Shaping a nanobody to a bacterial effector-binding domain

The surface covered by this nanobody combined a helical face rich in nonpolar side chains, neighbouring strands bearing polar groups, and a long loop with both acidic and hydrophobic residues. It belonged to a bacterial transcription activator effector binding domain-containing protein from the Terrabacteria group.

Target sequence: MEFEKYTKKSFVLLGMEGSVHGDPIIILKLWKYANLRHERIEQYIIRNEEGKIDGVWGAKSDFSYSFKPWENNHTEGIYLAGVECVEDAEPPRGWDKWIMPGYEYIKVECVEDDNLFNEMTFNEAMQYFDENSIEVIASVQEYTDLKTRKNYLLFPIKELKD

Starting nanobody: QVQLVETGGGSVQAGDSLTLSCAASERTFGVRIVGWYRQVPGKEREPVAALFRSDGSINYADSVEGRFTISRDNAKNTMYLRMSSLKPEDTAVYYCAALRFSFSPDDYDYWGQGTQVTVSS

In silico complex, binder last:
């Protein structure tokens, strides 16, 4: 398991949001709709020099949109299936806009092995943080790098000041 | 490319149990969720059960909660769906799926070819 510090200033996501109450199956629907309807936000999406999207976000916030850790042992909160967009993006009907706070994260690559069904990264990372007195101060974010197709968890450890 | 192959479908009577298997041919990058869907002719595919790779959480559709269970055998790269107390309304083609999160029209989820489950009264 590889840990990397990663600093990102406040940024904007557009995406499909839904409430999760210990039943994450709604997340499947959010990604399905985002994938089917992304043409409606194409003008806002930030693209690299090759004209491609660098990555996509499974963003999480508490129910008050304060980005506190998810409740009930990290099982309840609001999820947004989204992509980074320009600051002044205007979400069309059915899309939601989140302004993500700036954080320093610990970025953890999700385990990639020959087994498609492996799922240990979150628990191992949280155990390591507990054993090393590392405090996660806000909701954990999911990120997929579309160039490498690697999945990451981003654990906020410090809020950035302007 | 990953191939997903479902096995274990068949015809059973109401109240019976059946276990479906989903074998994956190779790993892929970008998969966040693996799970089971089902489809009745003339209706859209619906999610039945999902395993979230980031934290290992498992969720079930309300219609199958308490009757269906996902399990897996990491050594065989295989996911299972154990279906108990089967009802005629569980009759469908069952699909194994591996879902990627993408905003690209060229990126697709991986789906098996499906296996028929028929439950008689």
């Amino acid at each position: 398991m590889e840990f990397e510090k990663y600093t990102k200033k406040s940024f904007v996501l557009l995406g499909m949001e839904g409430s999760v109450h210990g039943d994450p199956i709604i997340i499947l629907k959010l990604w399905k709709y985002a994938n089917l309807r992304h043409e409606r936000i194409e003008q806002y999406i930030i693209r690299n020099e090759e004209g491609k999207i660098d990555g996509v976000w499974g963003a999480k916030s508490d129910f008050s949109y304060s980005f506190k850790p998810w409740e009930n042992n990290h099982t309840e909160g609001i999820y947004l299936a989204g992509v980074e967009c320009v600051e002044d993006a205007e979400p069309p009907r059915g899309w939601d806009k989140w302004i993500m706070p700036g954080y320093e994260y610990i970025k953890v690559e999700c385990v990639e092995d020959d087994n498609l069904f492996n799922e240990m990264t979150f628990n191992e990372a949280m155990q390591y943080f507990d054993e090393n007195s590392i405090e996660v101060i806000a909701s954990v974010q999911e990120y997929t790098d579309l160039k490498t197709r690697k999945n990451y968890l981003l654990f906020p450890i410090k809020e950035l000041k302007d | 490319q990953v191939q997903l192959v479902e096995t274990g479908g068949g015809s059973v009577q109401a109240g019976d149990s059946l276990t479906l298997s989903c074998a994956a041919s190779e790993r892929t990058f970008g998969v966040r969720i693996v799970g089971w869907y089902r489809q009745v002719p003339g209706k859209e595919r619906e999610p039945v059960a999902a395993l979230f790779r980031s934290d290992g959480s498992i969720n079930y559709a309300d219609s199958v909660e308490g009757r269906f269970t996902i399990s897996r055998d990491n050594a065989k790269n295989t996911m299972y769906l154990r279906m108990s107390s089967l009802k005629p309304e569980d009759t469908a083609v069952y699909y194994c799926a591996a879902l990627r999160f993408s905003f690209s029209p060229d990126d697709y989820d991986y789906w098996g070819q499906g296996t028929q489950v028929t439950v008689s009264s």

All structures and effects on binding described here were computed, not measured. Numbering runs sequentially along each chain, without an antibody numbering scheme. Each mutant was compared with the parent sequence, meaning the best design up to that point, and every swap was in the nanobody.

The first mutant, R27Y+G30L+G56N, was a much poorer predicted binder. In the parent, CDR1 residue R27 had hydrogen-bonded to the backbone of target E112, G30 had paired its backbone with that of target R149, and G56 in CDR2 had only grazed target E119. The mutant could not be placed reliably, so its contacts and the share of each swap remained unknown.

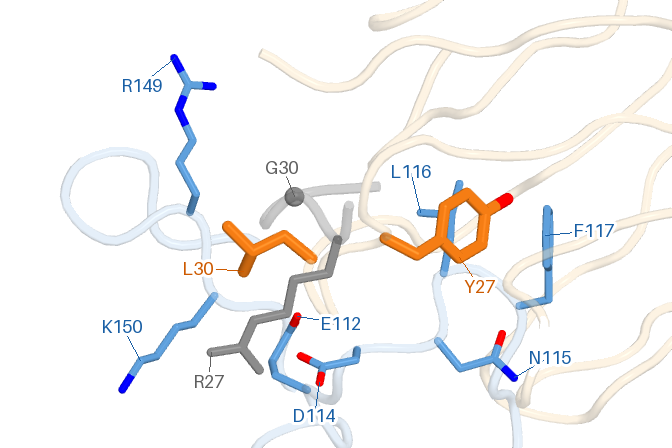
G30L and R27Y laid onto the parent's pose near target E112, D114 and R149, with old side chains gray, new ones orange and target residues blue. Dashes in these pictures mark polar contacts in a single prediction; the description keeps to bonds found in a majority of the models.

Y108F was expected to enhance affinity. This CDR3 tyrosine had made no lasting contact, whereas phenylalanine packed against target W31 and N35, and nanobody F103 gained a backbone hydrogen bond to target H38. Removing the hydroxyl probably let the ring settle against the helix without burying a polar group. The swap entered the parent sequence.

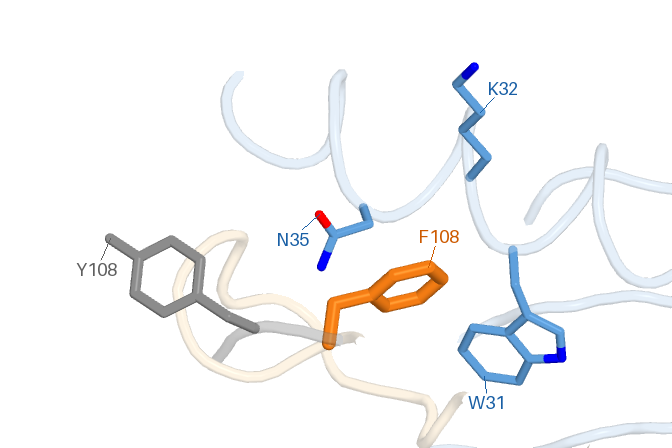
Y108F beside target W31, K32 and N35.

D109A was predicted to bind better and was carried forward. Neither aspartate nor alanine made steady contact with the target at this CDR3 position, so the contacts did not explain the gain. Removing a negative charge near an acidic protein may have contributed.

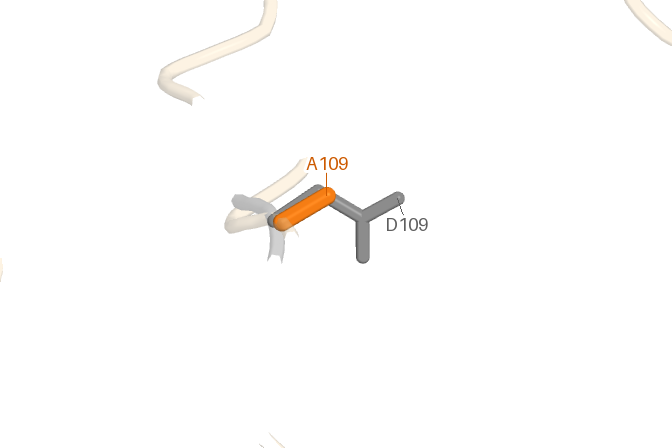
D109A, with no target residue close enough to be drawn.

With F29Y+S104Q+P105L, predicted binding was weaker. Packing loosened both at CDR1 position 29, against target E112 and R149, and at CDR3 position 105, against target N35 and L36. Nanobody Q104 made a backbone hydrogen bond to target N35, which serine had only brushed, but this apparently did not offset the losses.

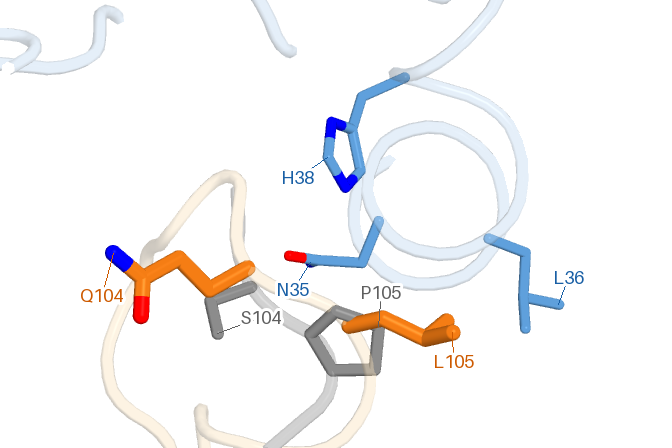
P105L and S104Q near target N35, L36 and H38.

S102G was expected to hurt. The CDR3 serine had lightly touched target W31, N35, V56, L146 and R149. Glycine made a backbone hydrogen bond to target N35, and nanobody F101 gained one to target R149, but packing was lost between nanobody R53 and target E119 and between nanobody F108 and target N35. A small side chain here may have steadied the loop.

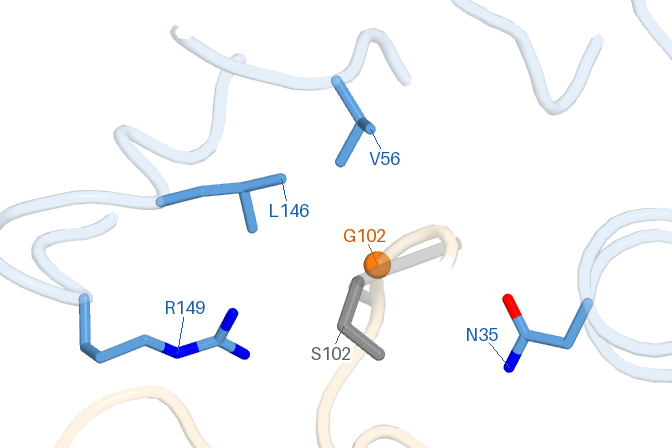
S102G among target N35, V56, L146 and R149.

G30D was predicted to bind much worse. Glycine had made backbone hydrogen bonds with target R149 and N151. Aspartate replaced them with packing and a salt bridge to that arginine, and although nanobody F29 picked up a bond to target N151, framework residues N74 and N77 lost theirs to the target loop. Glycine probably allowed a close backbone approach worth more than the new charge pair.

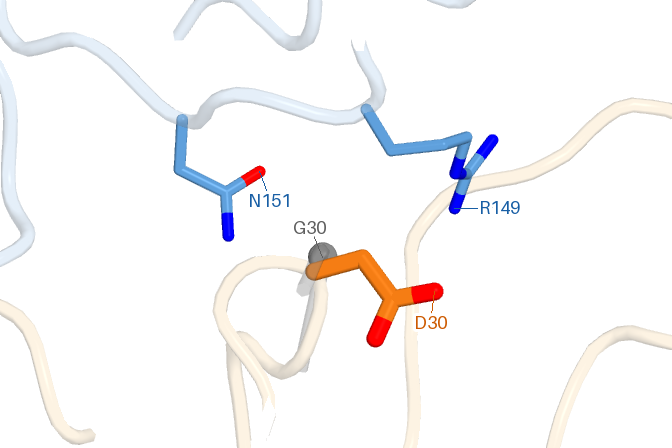
G30D next to target R149 and N151.

For S54H+F103N+P105L, predicted binding was far weaker, and no dependable pose emerged. In the parent, CDR2 residue S54 had paired with the backbone of target F122, P105 had rested on target N35 and L36, and F103 had filled a pocket lined by target W31, A34, H38, V56, G82, V83 and W95. A small polar asparagine seemed ill suited to that largely nonpolar cavity, although it was not tested alone.

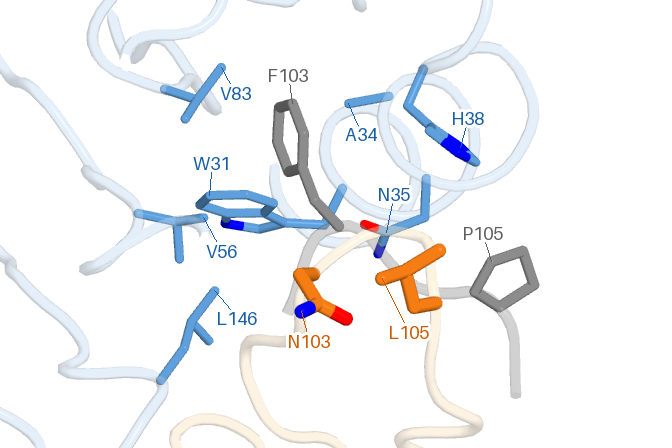
F103N and P105L with target W31, A34, N35, H38, V56 and V83.

F29S+N59F+L99F was a better predicted binder and became the parent sequence. In CDR2, F59 packed on target D23 and I25, where asparagine had met P24. In CDR3, F99 packed on target L28, which leucine had scarcely reached. Nanobody F108 also gained contact with that residue, and nanobody S54 hydrogen-bonded to target E142. Fuller coverage of the hydrophobic helix plausibly outweighed the losses, including the packing at position 29 and a salt bridge from nanobody E44 to target K32, but no single swap could be credited.

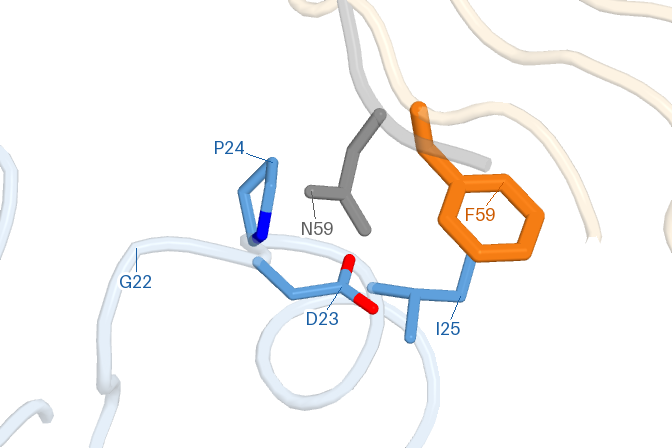
N59F alongside target G22, D23, P24 and I25.

V31T+F52T+F59Y was expected to reduce affinity. In CDR1, T31 kept the backbone bond to target N151 but lost valine's packing on target L116. In CDR2, T52 gave up most of the contact phenylalanine had made with target P24, I25 and I27, while Y59 kept its neighbours and added target P24. Reduced nonpolar contact at the two threonines was a plausible cause.

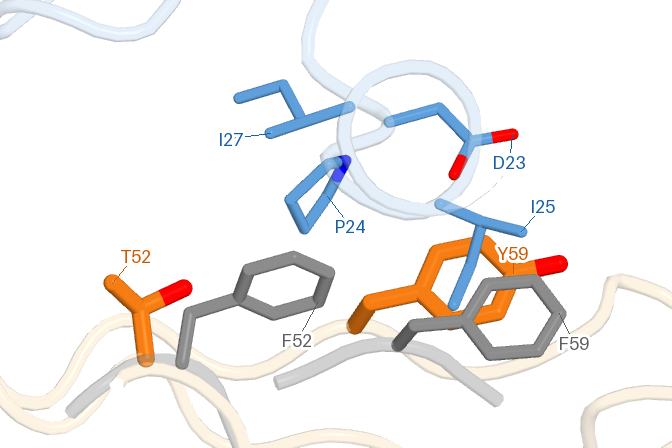
F59Y and F52T near target D23, P24, I25 and I27.

R53A+F101K+F108V was a far poorer predicted binder, with no trustworthy placement on the target. The parent's R53, in CDR2, had hydrogen-bonded to the backbone of target L116, N118 and M120. Its F101 had packed on target I27 and W31, and its F108 on target L28, W31, K32 and N35. Losing the arginine and both rings probably weakened the loop and helix contacts together.

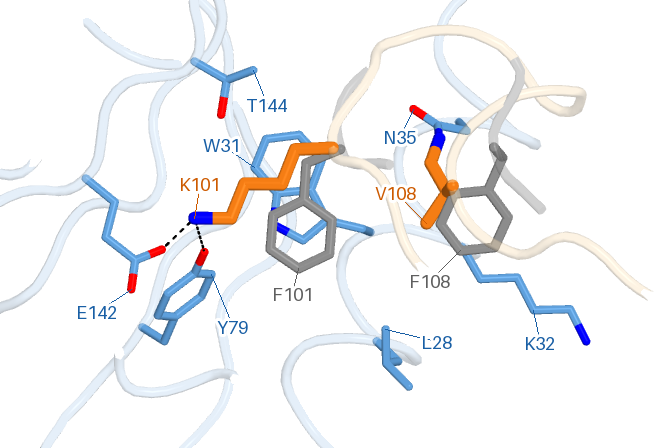
F101K and F108V with target L28, W31, K32, N35 and Y79.

F101Y left predicted binding about the same, and the parent was retained. Tyrosine still packed on target W31, though no longer on I27. The site appeared to tolerate a hydroxyl when the aromatic ring remained.

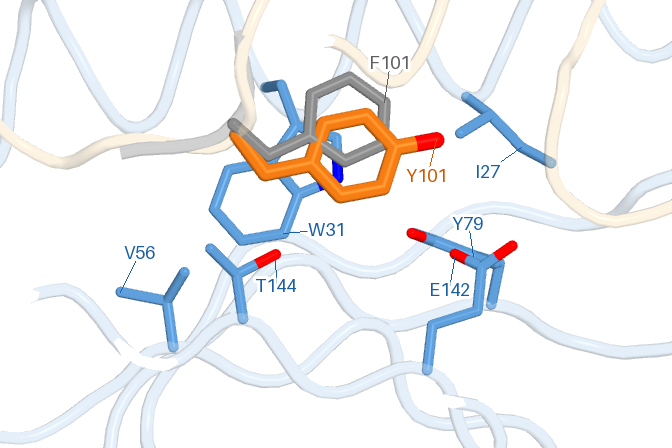
F101Y near target I27, W31, Y79 and E142.

F52L+S57P+F103Y was expected to reduce affinity sharply. Nanobody L52 packed on target L116 instead of P24, I25 and I27, and P57 in CDR2 lost serine's slight contact with target P24. Nanobody Y103 stayed in the pocket and hydrogen-bonded to the backbone of target A81, but lost its backbone bond to target N35. Nanobody R32 also lost bonds to target Y143 and N151, suggesting a wider disturbance that could not be assigned to one swap.

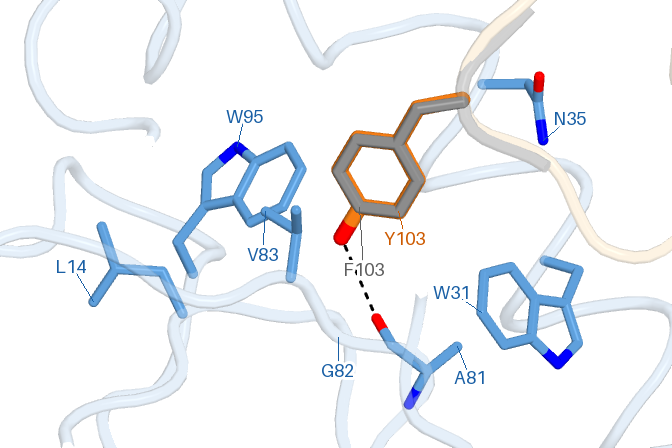
F103Y surrounded by target W31, N35, A81, G82, V83 and W95.

S102T was predicted to bind about as well as the parent and was not adopted. Threonine made the same light contacts with target W31, N35, V56 and L146, although nanobody F103 lost its backbone bond to target N35. There seemed to be room for a methyl group but no benefit from it.

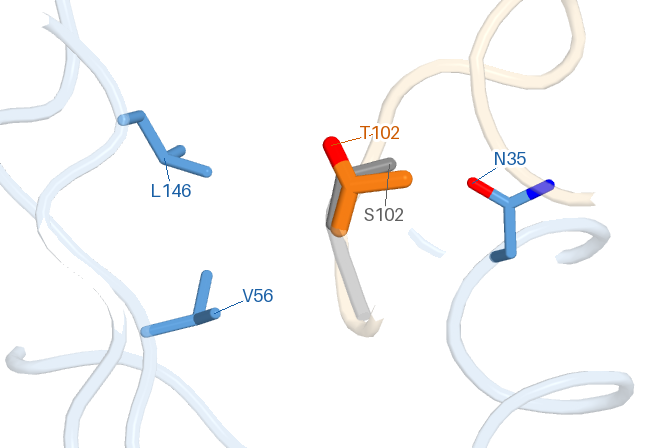
S102T near target N35, V56 and L146.

R32K was expected to hurt. The CDR1 arginine had hydrogen-bonded to target T144, N151 and the backbone of Y143. Lysine kept the packing on target N151 and formed a salt bridge with target E142, but lost those bonds, and nanobody S54 lost its bond to the same glutamate. Arginine's broad guanidinium group, able to reach several acceptors at once, apparently mattered more than charge alone.

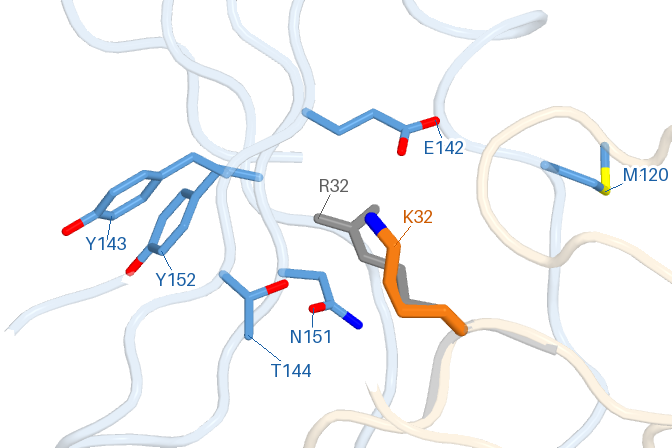
R32K among target E142, Y143, T144 and N151.

L51I+R100W+F101M was predicted to bind far worse and yielded no reliable complex. The parent's L51, in CDR2, had only skimmed target F117 and E119, while its R100, in CDR3, had packed against target R149 despite their like charges. The mutant removed that charge pairing but also the ring that position 101 had laid on target I27 and W31, leaving the cause unresolved.

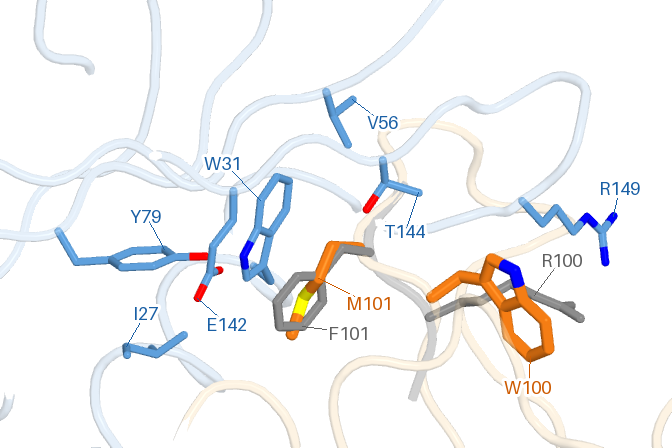
F101M and R100W with target I27, W31, Y79 and R149.

V31Y+R32S+P105F was expected to weaken binding greatly, and its pose was uncertain. Nanobody V31 had packed on target L116, R32 had bonded to the target strands, and P105 had lightly touched target N35 and H38. Serine was probably too short to replace the arginine's bonds, though either new ring might also have crowded the interface.

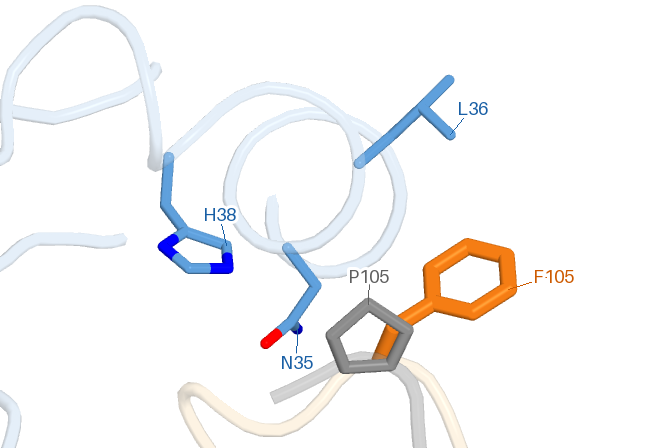
P105F beside target N35, L36 and H38.

The best design overall carried F29S+N59F+L99F+Y108F+D109A. It had a confidently modelled interface and was a much better predicted binder than the starting nanobody.

Final nanobody: QVQLVETGGGSVQAGDSLTLSCAASERTSGVRIVGWYRQVPGKEREPVAALFRSDGSIFYADSVEGRFTISRDNAKNTMYLRMSSLKPEDTAVYYCAAFRFSFSPDDFAYWGQGTQVTVSS

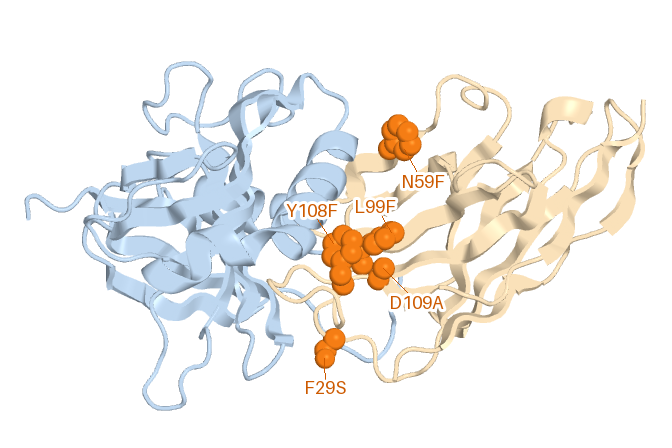
The final complex, with the target pale blue, the nanobody pale orange and side chains differing from the start shown as orange spheres.

For this target, the predictions favored aromatic coverage of the helical face: nanobody F103 in the pocket beside target W31, F101 or Y101 and F108 against that tryptophan, and F52, F59 and F99 along target P24 to L28. Of these, only positions 101 and 108 were tested singly. Target L116 and F117 were covered by nonpolar nanobody A24, V31, V34 and M79, while R53 and R72 bonded to the backbone of that loop. Elsewhere in the nanobody, the predictions favored glycine at 30, arginine at 32, serine or threonine at 102, and alanine over aspartate at 109. They argued against glycine at 102, against trading hydrogen bonds at 30 or 32 for a salt bridge, and, less certainly, against replacing the helix-facing rings with smaller or polar side chains.